The target is the putative HNH nuclease YajD, possibly a single domain of it.

Target sequence: MPIFIQRAQYLRGELMPIYKRCSRCGKRIQTGSRCPCQKERHREYDRYSRDNKSKKFYDSAEWQRIRENVLDMDQYIDVYMYMTEGVVIRADTVHHVIPLRDDWNKRNDPDNLMSLNHDTHSKIEQIYKTDKGKIQIELQKMLNEYRELVRQGAV

Starting minibinder sequence: DKDKDDDRLDKIMDFLKMLKYRLIEQLKKSPSKKNRKKRKFLLKVIKRALKEADKYAKKDKKKRKPWKKLRKRVIKVMKKAEKKLKKEEDDDDD

Backbone model:
Amino acid sequence: MPIFIQRAQYLRGELMPIYKRCSRCGKRIQTGSRCPCQKERHREYDRYSRDNKSKKFYDSAEWQRIRENVLDMDQYIDVYMYMTEGVVIRADTVHHVIPLRDDWNKRNDPDNLMSLNHDTHSKIEQIYKTDKGKIQIELQKMLNEYRELVRQGAV
Amino acid sequence: DKDKDDDRLDKIMDFLKMLKYRLIEQLKKSPSKKNRKKRKFLLKVIKRALKEADKYAKKDKKKRKPWKKLRKRVIKVMKKAEKKLKKEEDDDDD
């Protein structure tokens, strides 16, 4: 989608907005501005494109291989529940600490990938809605500590 | 919630079967320090999972017999792994 630059016309040596009616919905809009109804259509297309890109990624053979490698690296253990509660729960999903939409380049980086049970993953996703920055830092520290425990053969 | 508790023992038992097989596969690998440390971690996880399963098995009479059977098989593999790990560490104490 190209970037639109809003323009105003000069009248009597001053910048004054000029209005027209949207041919689709009939609302008055500033010339050069997108109508809210057109803006909403662009949001839907962008959302569809992001969803499709993510779907292609998660369906890819490359992701499936990386996902299995990460689960194996973490011994198929839910890292969050093990580190916070000492409970051994089977992991069945791999969580991106930094989400795909925030940094696409880290999508396959094992340091950004954390093994979780789907129930744990759902709970963490709720925390991301309200305290994203703090939870990301905590999960990264936790992941690093867990993998050191595994490497050392420790508790 | 009783339904979730019933599912938990089944889930732990299935996971213990997987962890048992992972430990068996680890025992086939060379006795490097890296591999021995992975075996130590697996042993600790399996011990904790056995404790958790014992807790839920007390609440579920229907699954006590299959649990006892699985527990015995897991402990047998753990004892084999512990014995082999001790021998390997003694050989590596140079």

All structures and binding outcomes described here come from computation, not from measurement.

The first variant combines K40D and R48Y in the binder's second helix. K40 rests against target G153, while R48 lies on target Y82 and V88 and hydrogen-bonds to the backbone of G86. Predicted affinity falls sharply, and the starting design remains the baseline. The model finds no reliable placement for the variant. Reversing the charge at 40 or losing arginine's reach to the target backbone could each be responsible.

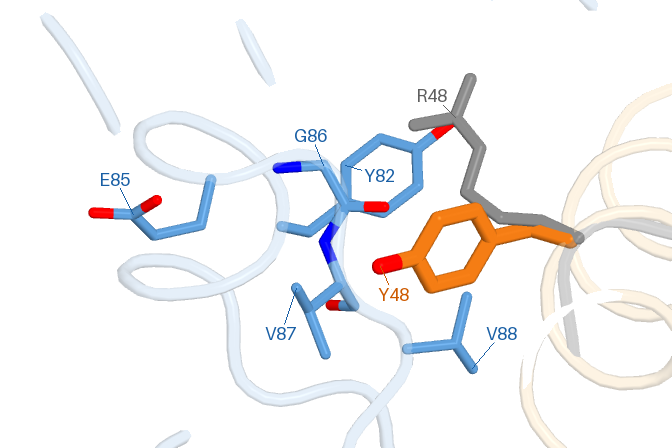
R48Y with target Y82, G86 and V88, showing the old side chain in gray, the new one in orange and target residues in blue. These views use one predicted model apiece and draw its polar contacts as dashes; the discussion ignores those that don't recur across predictions.

The next variant pairs R22K with R48M. R22, in the binder's first helix, forms a salt bridge with target D72, hydrogen-bonds to its backbone and to Q75, and touches Q75 and Y76. R48 holds the target's G86 backbone. The pair scores far below the baseline, with no dependable binding mode. Lysine keeps the charge but offers fewer hydrogen-bonding directions, and methionine's side chain cannot donate a hydrogen bond, so either change might weaken an anchor.

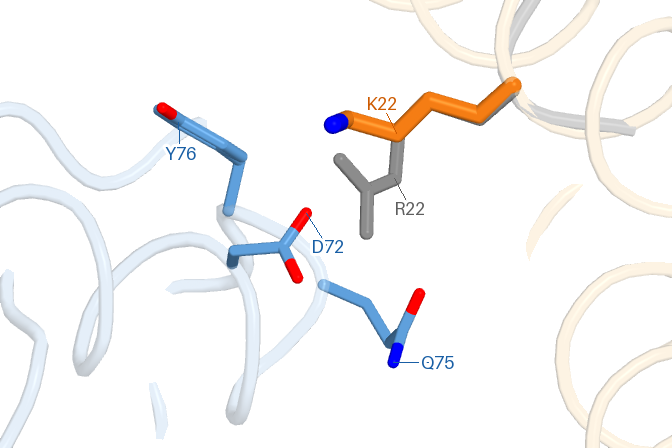
R22K with target D72, Q75 and Y76.

K37N changes a lysine in the binder's second helix that lies against target R151 and Q152. The variant comes out ahead in the prediction and becomes the baseline. N37 hydrogen-bonds to the backbone of R151 and sits against Q152 and G153. A short amide probably suits the exposed backbone at the end of this target helix, and the change also removes a positive charge next to R151.

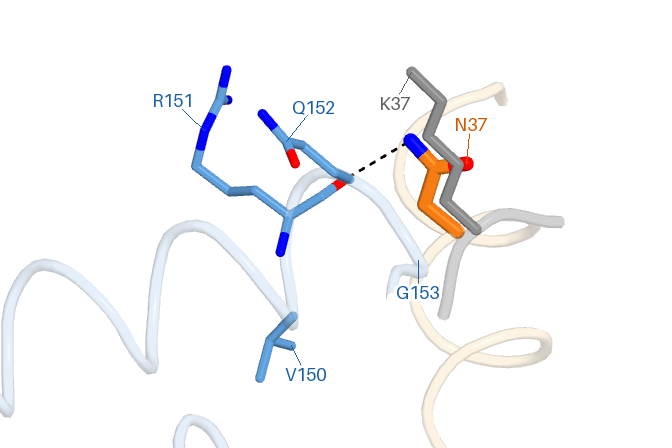
K37N with target V150, R151, Q152 and G153.

M18K replaces a first-helix methionine that leans on target Y76 and R90. It is predicted to be highly damaging, and the complex becomes uncertain. Methionine can lie along an aromatic ring and an arginine's stem without bringing a charge, whereas lysine would likely be repelled by R90.

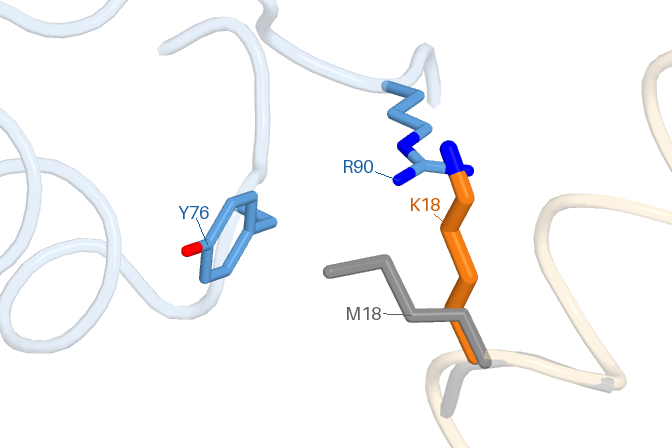
M18K with target Y76 and R90.

K34A and K65G alter the binder's second and third helices, at lysines that make no lasting contact with the target. The result is a large predicted loss, with no well-defined complex. The contacts do not explain it. Glycine may destabilize the third helix, but neither substitution is tested alone.

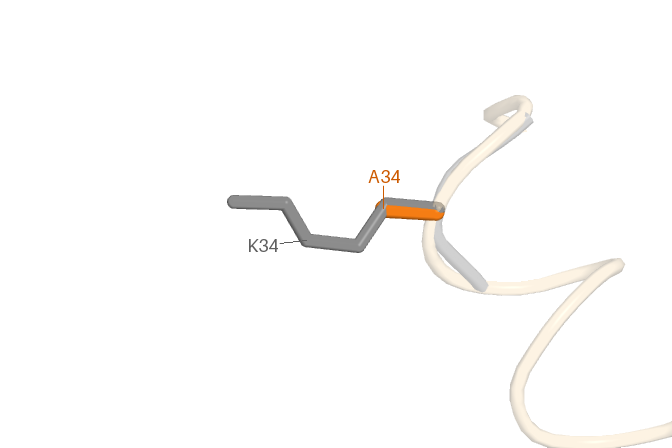
K34A, with no target residue near enough to be drawn.

Another variant combines M18K with K44H. Binder M18 contacts target Y76 and R90, and K44, in the second helix, touches target V155. This design lands far behind in the prediction and cannot be placed reliably. Since M18K does the same alone, the result says little about histidine at 44.

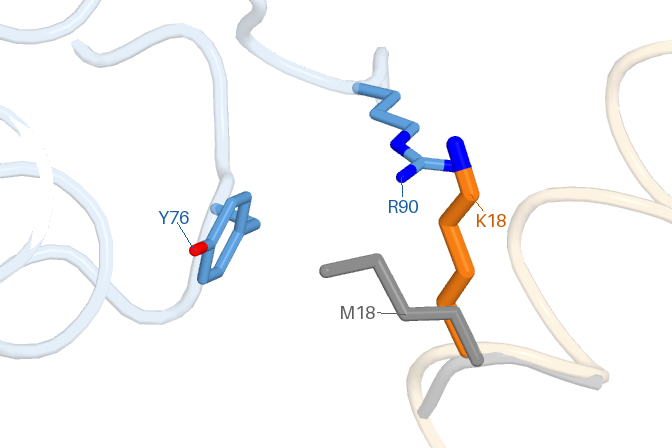
M18K with target Y76 and R90.

L19R and L42Q replace leucines in the binder's first and second helices. L19 only grazes target Q75, while L42 rests on it. Predicted affinity drops steeply, and no clear docking emerges. Leucines like these often help hold a helical bundle together, so polar replacements may disturb the binder's own packing as well as its fit around Q75.

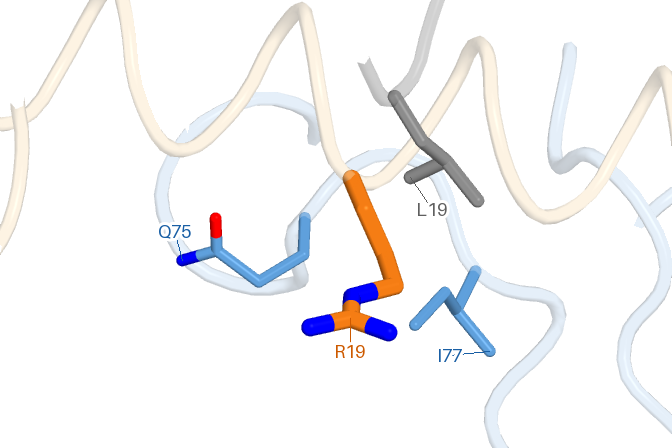
L19R with target Q75 and I77.

R22M and R48E replace the binder arginines that bond to target D72 and Q75 and to the G86 backbone, respectively. The variant scores well below the baseline, and its position on the target is unresolved. Methionine cannot form the salt bridge, and glutamate cannot donate a hydrogen bond to a backbone carbonyl. Both losses are plausible causes.

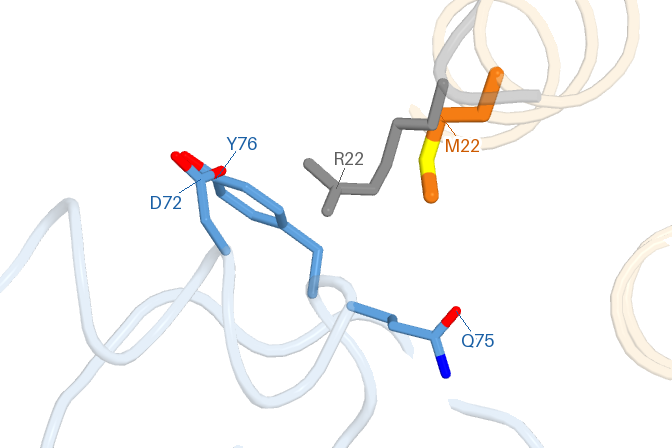
R22M with target D72, Q75 and Y76.

K38L changes a second-helix lysine that lies against target Q75. The substitution brings a heavy predicted loss and leaves the binding mode in doubt. That contact alone hardly explains so large an effect, though a long, flexible side chain with a polar tip may suit the glutamine's surroundings better than a branched hydrocarbon.

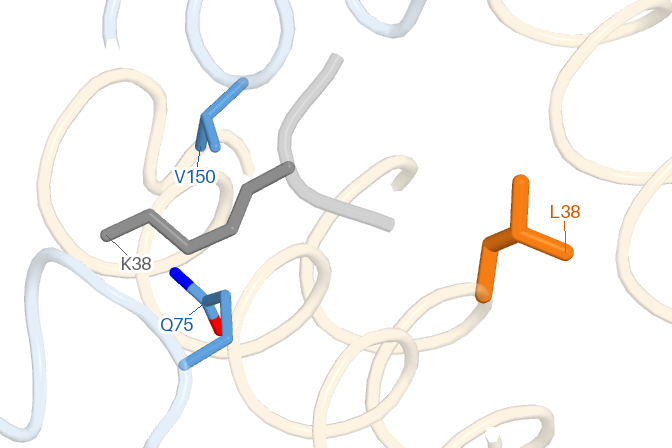
K38L with target Q75 and V150.

F41V and A49L both fall in the binder's second helix. F41 nestles among target Q75, I77, Y82, Y146, L149 and V150, and A49 touches target V88. Together they are predicted to be severely damaging, with no trustworthy complex. Valine would leave much of the largely hydrophobic pocket empty, which makes F41V the likelier cause, although it is not isolated.

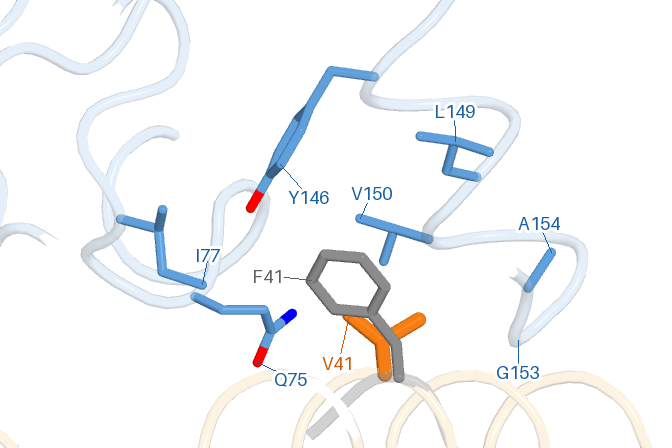
F41V with target Q75, I77, Y146, L149 and V150.

F15H is paired with R48K. F15, in the binder's first helix, covers target Y76, I77, V88, I89 and R90, while R48 contacts target Y82, V88 and the G86 backbone. The pair comes out far behind in the prediction, without a settled orientation. Histidine is smaller and more polar than this mostly nonpolar patch seems to favor, but the change at 48 could equally account for the result.

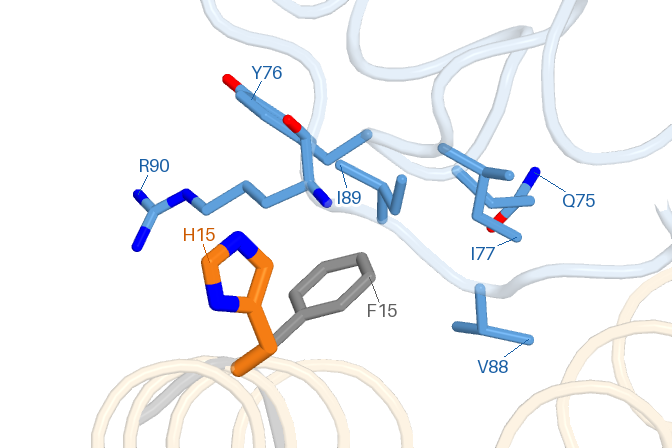
F15H with target Y76, I77, V88, I89 and R90.

R48K alone keeps the positive charge on the binder residue that spans target Y82, V88 and G86. Predicted affinity falls a long way, and the model is unsure where the binder sits. Charge therefore seems insufficient here. Arginine's length and flat guanidinium group probably allow it to pack and reach the G86 backbone at once, which would also fit the losses in variants carrying tyrosine, methionine or glutamate.

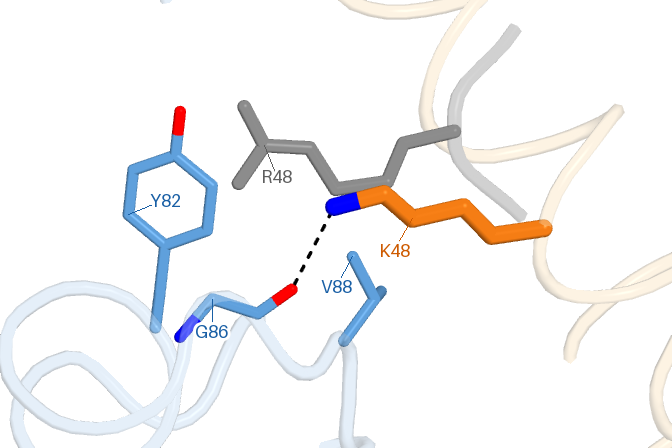
R48K with target Y82, G86 and V88.

K38G removes the binder side chain that lies along target Q75. It scores far below the baseline and yields no credible docking. Glycine gives up the contact and tends to loosen a helix. Since leucine also loses despite favoring helices, lysine's length or charge probably matters too.

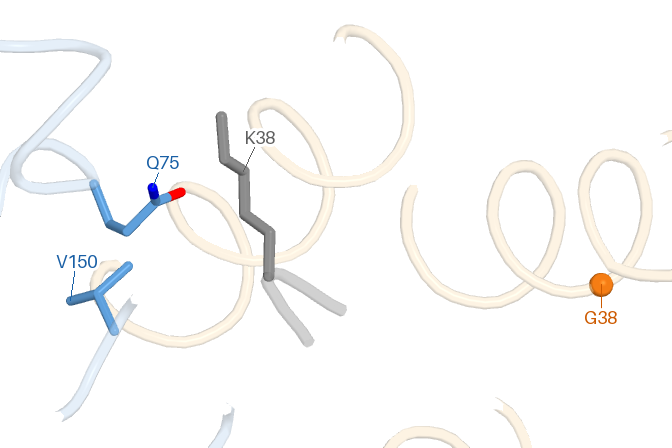
K38G with target Q75 and V150.

L42A shortens another second-helix residue that rests on target Q75. The predicted loss is large, and the complex is poorly determined. Alanine suits a helix, so missing nonpolar bulk, against Q75 or within the binder, is the likelier reason. The earlier variant containing L42Q is consistent with this.

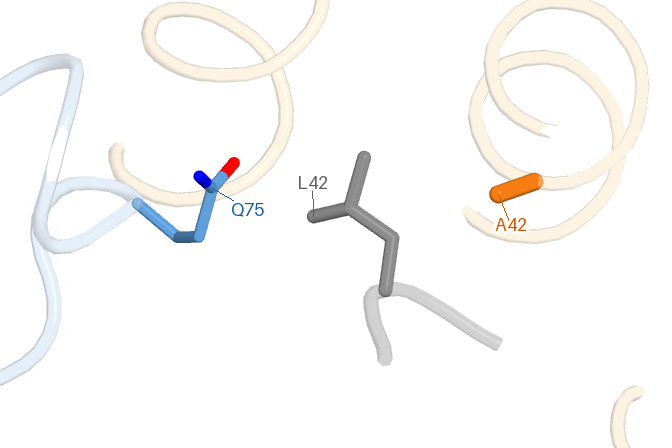
L42A with target Q75.

N37G removes the binder asparagine that bonds to the target's R151 backbone and touches Q152 and G153. The prediction puts it far behind the baseline. G37 makes no persistent target contact, and the binder shifts, with F41 losing target L149 and A49 losing target V88. N37 thus appears to help position the whole second helix, although glycine's flexibility may contribute.

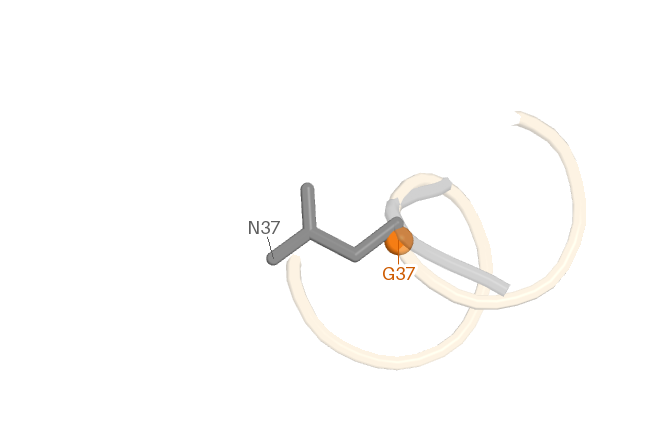
N37G, with no target residue near enough to be drawn.

F15M exchanges the binder's ring on target Y76, I77 and V88 to R90 for a flexible, nonpolar chain. It is predicted to be strongly damaging, and no reliable complex forms in the model. Hydrophobicity alone seems inadequate, suggesting that the patch favors phenylalanine's flat, rigid shape.

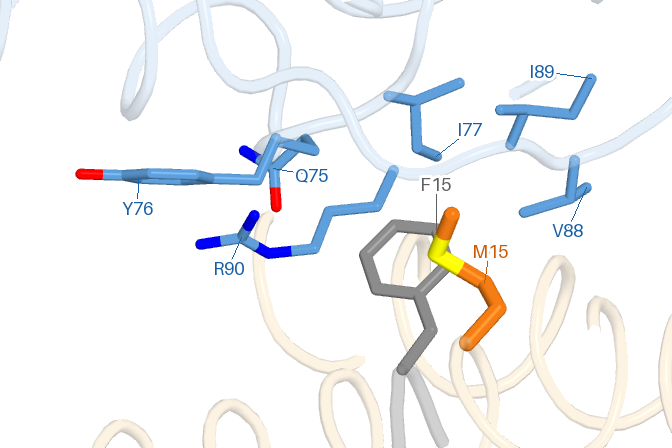
F15M with target Y76, I77, V88, I89 and R90.

F15W and N37Q each enlarge a binder side chain while keeping its general character. F15 sits on the target patch around I77 and V88, and N37 bonds to the target's R151 backbone. Predicted affinity falls markedly, and the placement is uncertain. Tryptophan may be too bulky, or glutamine too long for the hydrogen bond, but the effects cannot be separated.

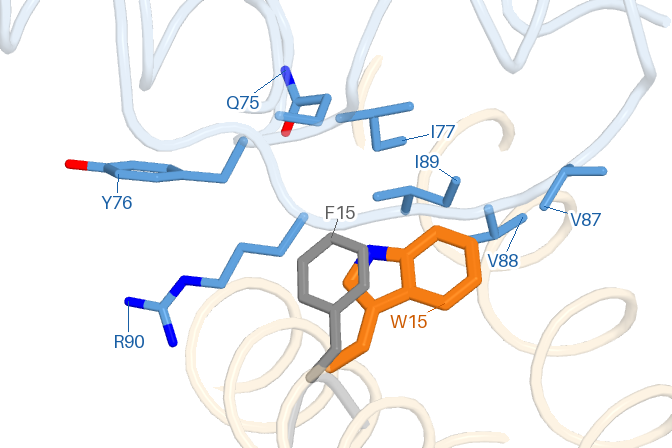
F15W with target Y76, I77, V88, I89 and R90.

A49L and E52Q lie about a turn apart in the binder's second helix. A49 touches target V88, while E52 only brushes target G86, V87 and V88. The pair gives a predicted gain and becomes the baseline. L49 keeps the contact with V88, and Q52 now packs against V87 and V88 and hydrogen-bonds to the V88 backbone. Leucine may cover the valine more fully, and a neutral amide can donate a hydrogen bond where glutamate cannot. Neither substitution can be credited alone, but their success suggests that F41V drove the loss when A49L appeared earlier.

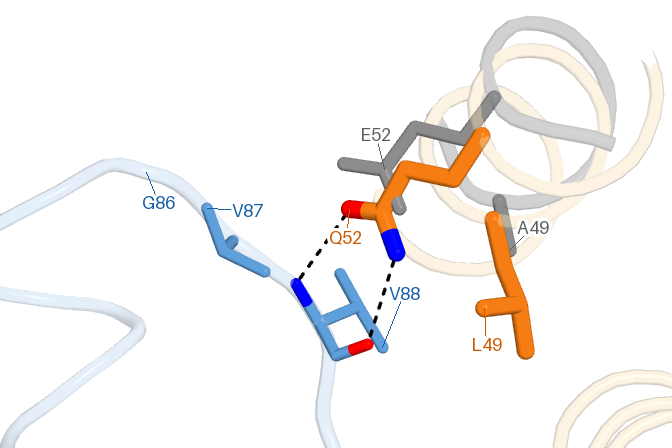
E52Q and A49L with target G86, V87 and V88.

The best design carries K37N, A49L and E52Q. It scores far above the starting design in the prediction, and its interface is modelled with confidence.

Final sequence: DKDKDDDRLDKIMDFLKMLKYRLIEQLKKSPSKKNRNKRKFLLKVIKRLLKQADKYAKKDKKKRKPWKKLRKRVIKVMKKAEKKLKKEEDDDDD

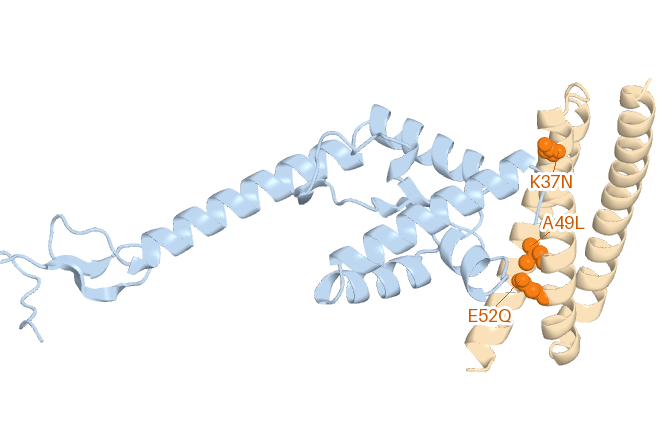
The final complex, with the target in pale blue, the binder in pale orange and side chains that differ from the start as orange spheres.

Against this target, the predictions favor a nonpolar center surrounded by precisely placed hydrogen bonds. Binder F15 covers the patch formed by target Y76, I77 and V88 to R90, with uncharged M18 beside it on Y76 and R90. Binder F41 fills the pocket lined by target I77, Y82, Y146 and V150, while V45 packs on target I77 and Y82 and L49 on target V88.

Around that center, the favored binder residues are arginine at 22 for target D72 and Q75, arginine at 48 for the G86 backbone, asparagine at 37 for the R151 backbone, and glutamine at 52 for the V88 backbone. Single substitutions give the firmest support to F15, M18, N37 and R48, and to keeping K38 and L42 near target Q75. The case for R22, F41, L49 and Q52 rests on their contacts and on paired changes.

The predictions disfavor lysine at binder position 18, glycine at 37 or 38, leucine at 38 and alanine at 42. They also warn against assuming that similar side chains are interchangeable, since even R48K and F15M bring large predicted losses.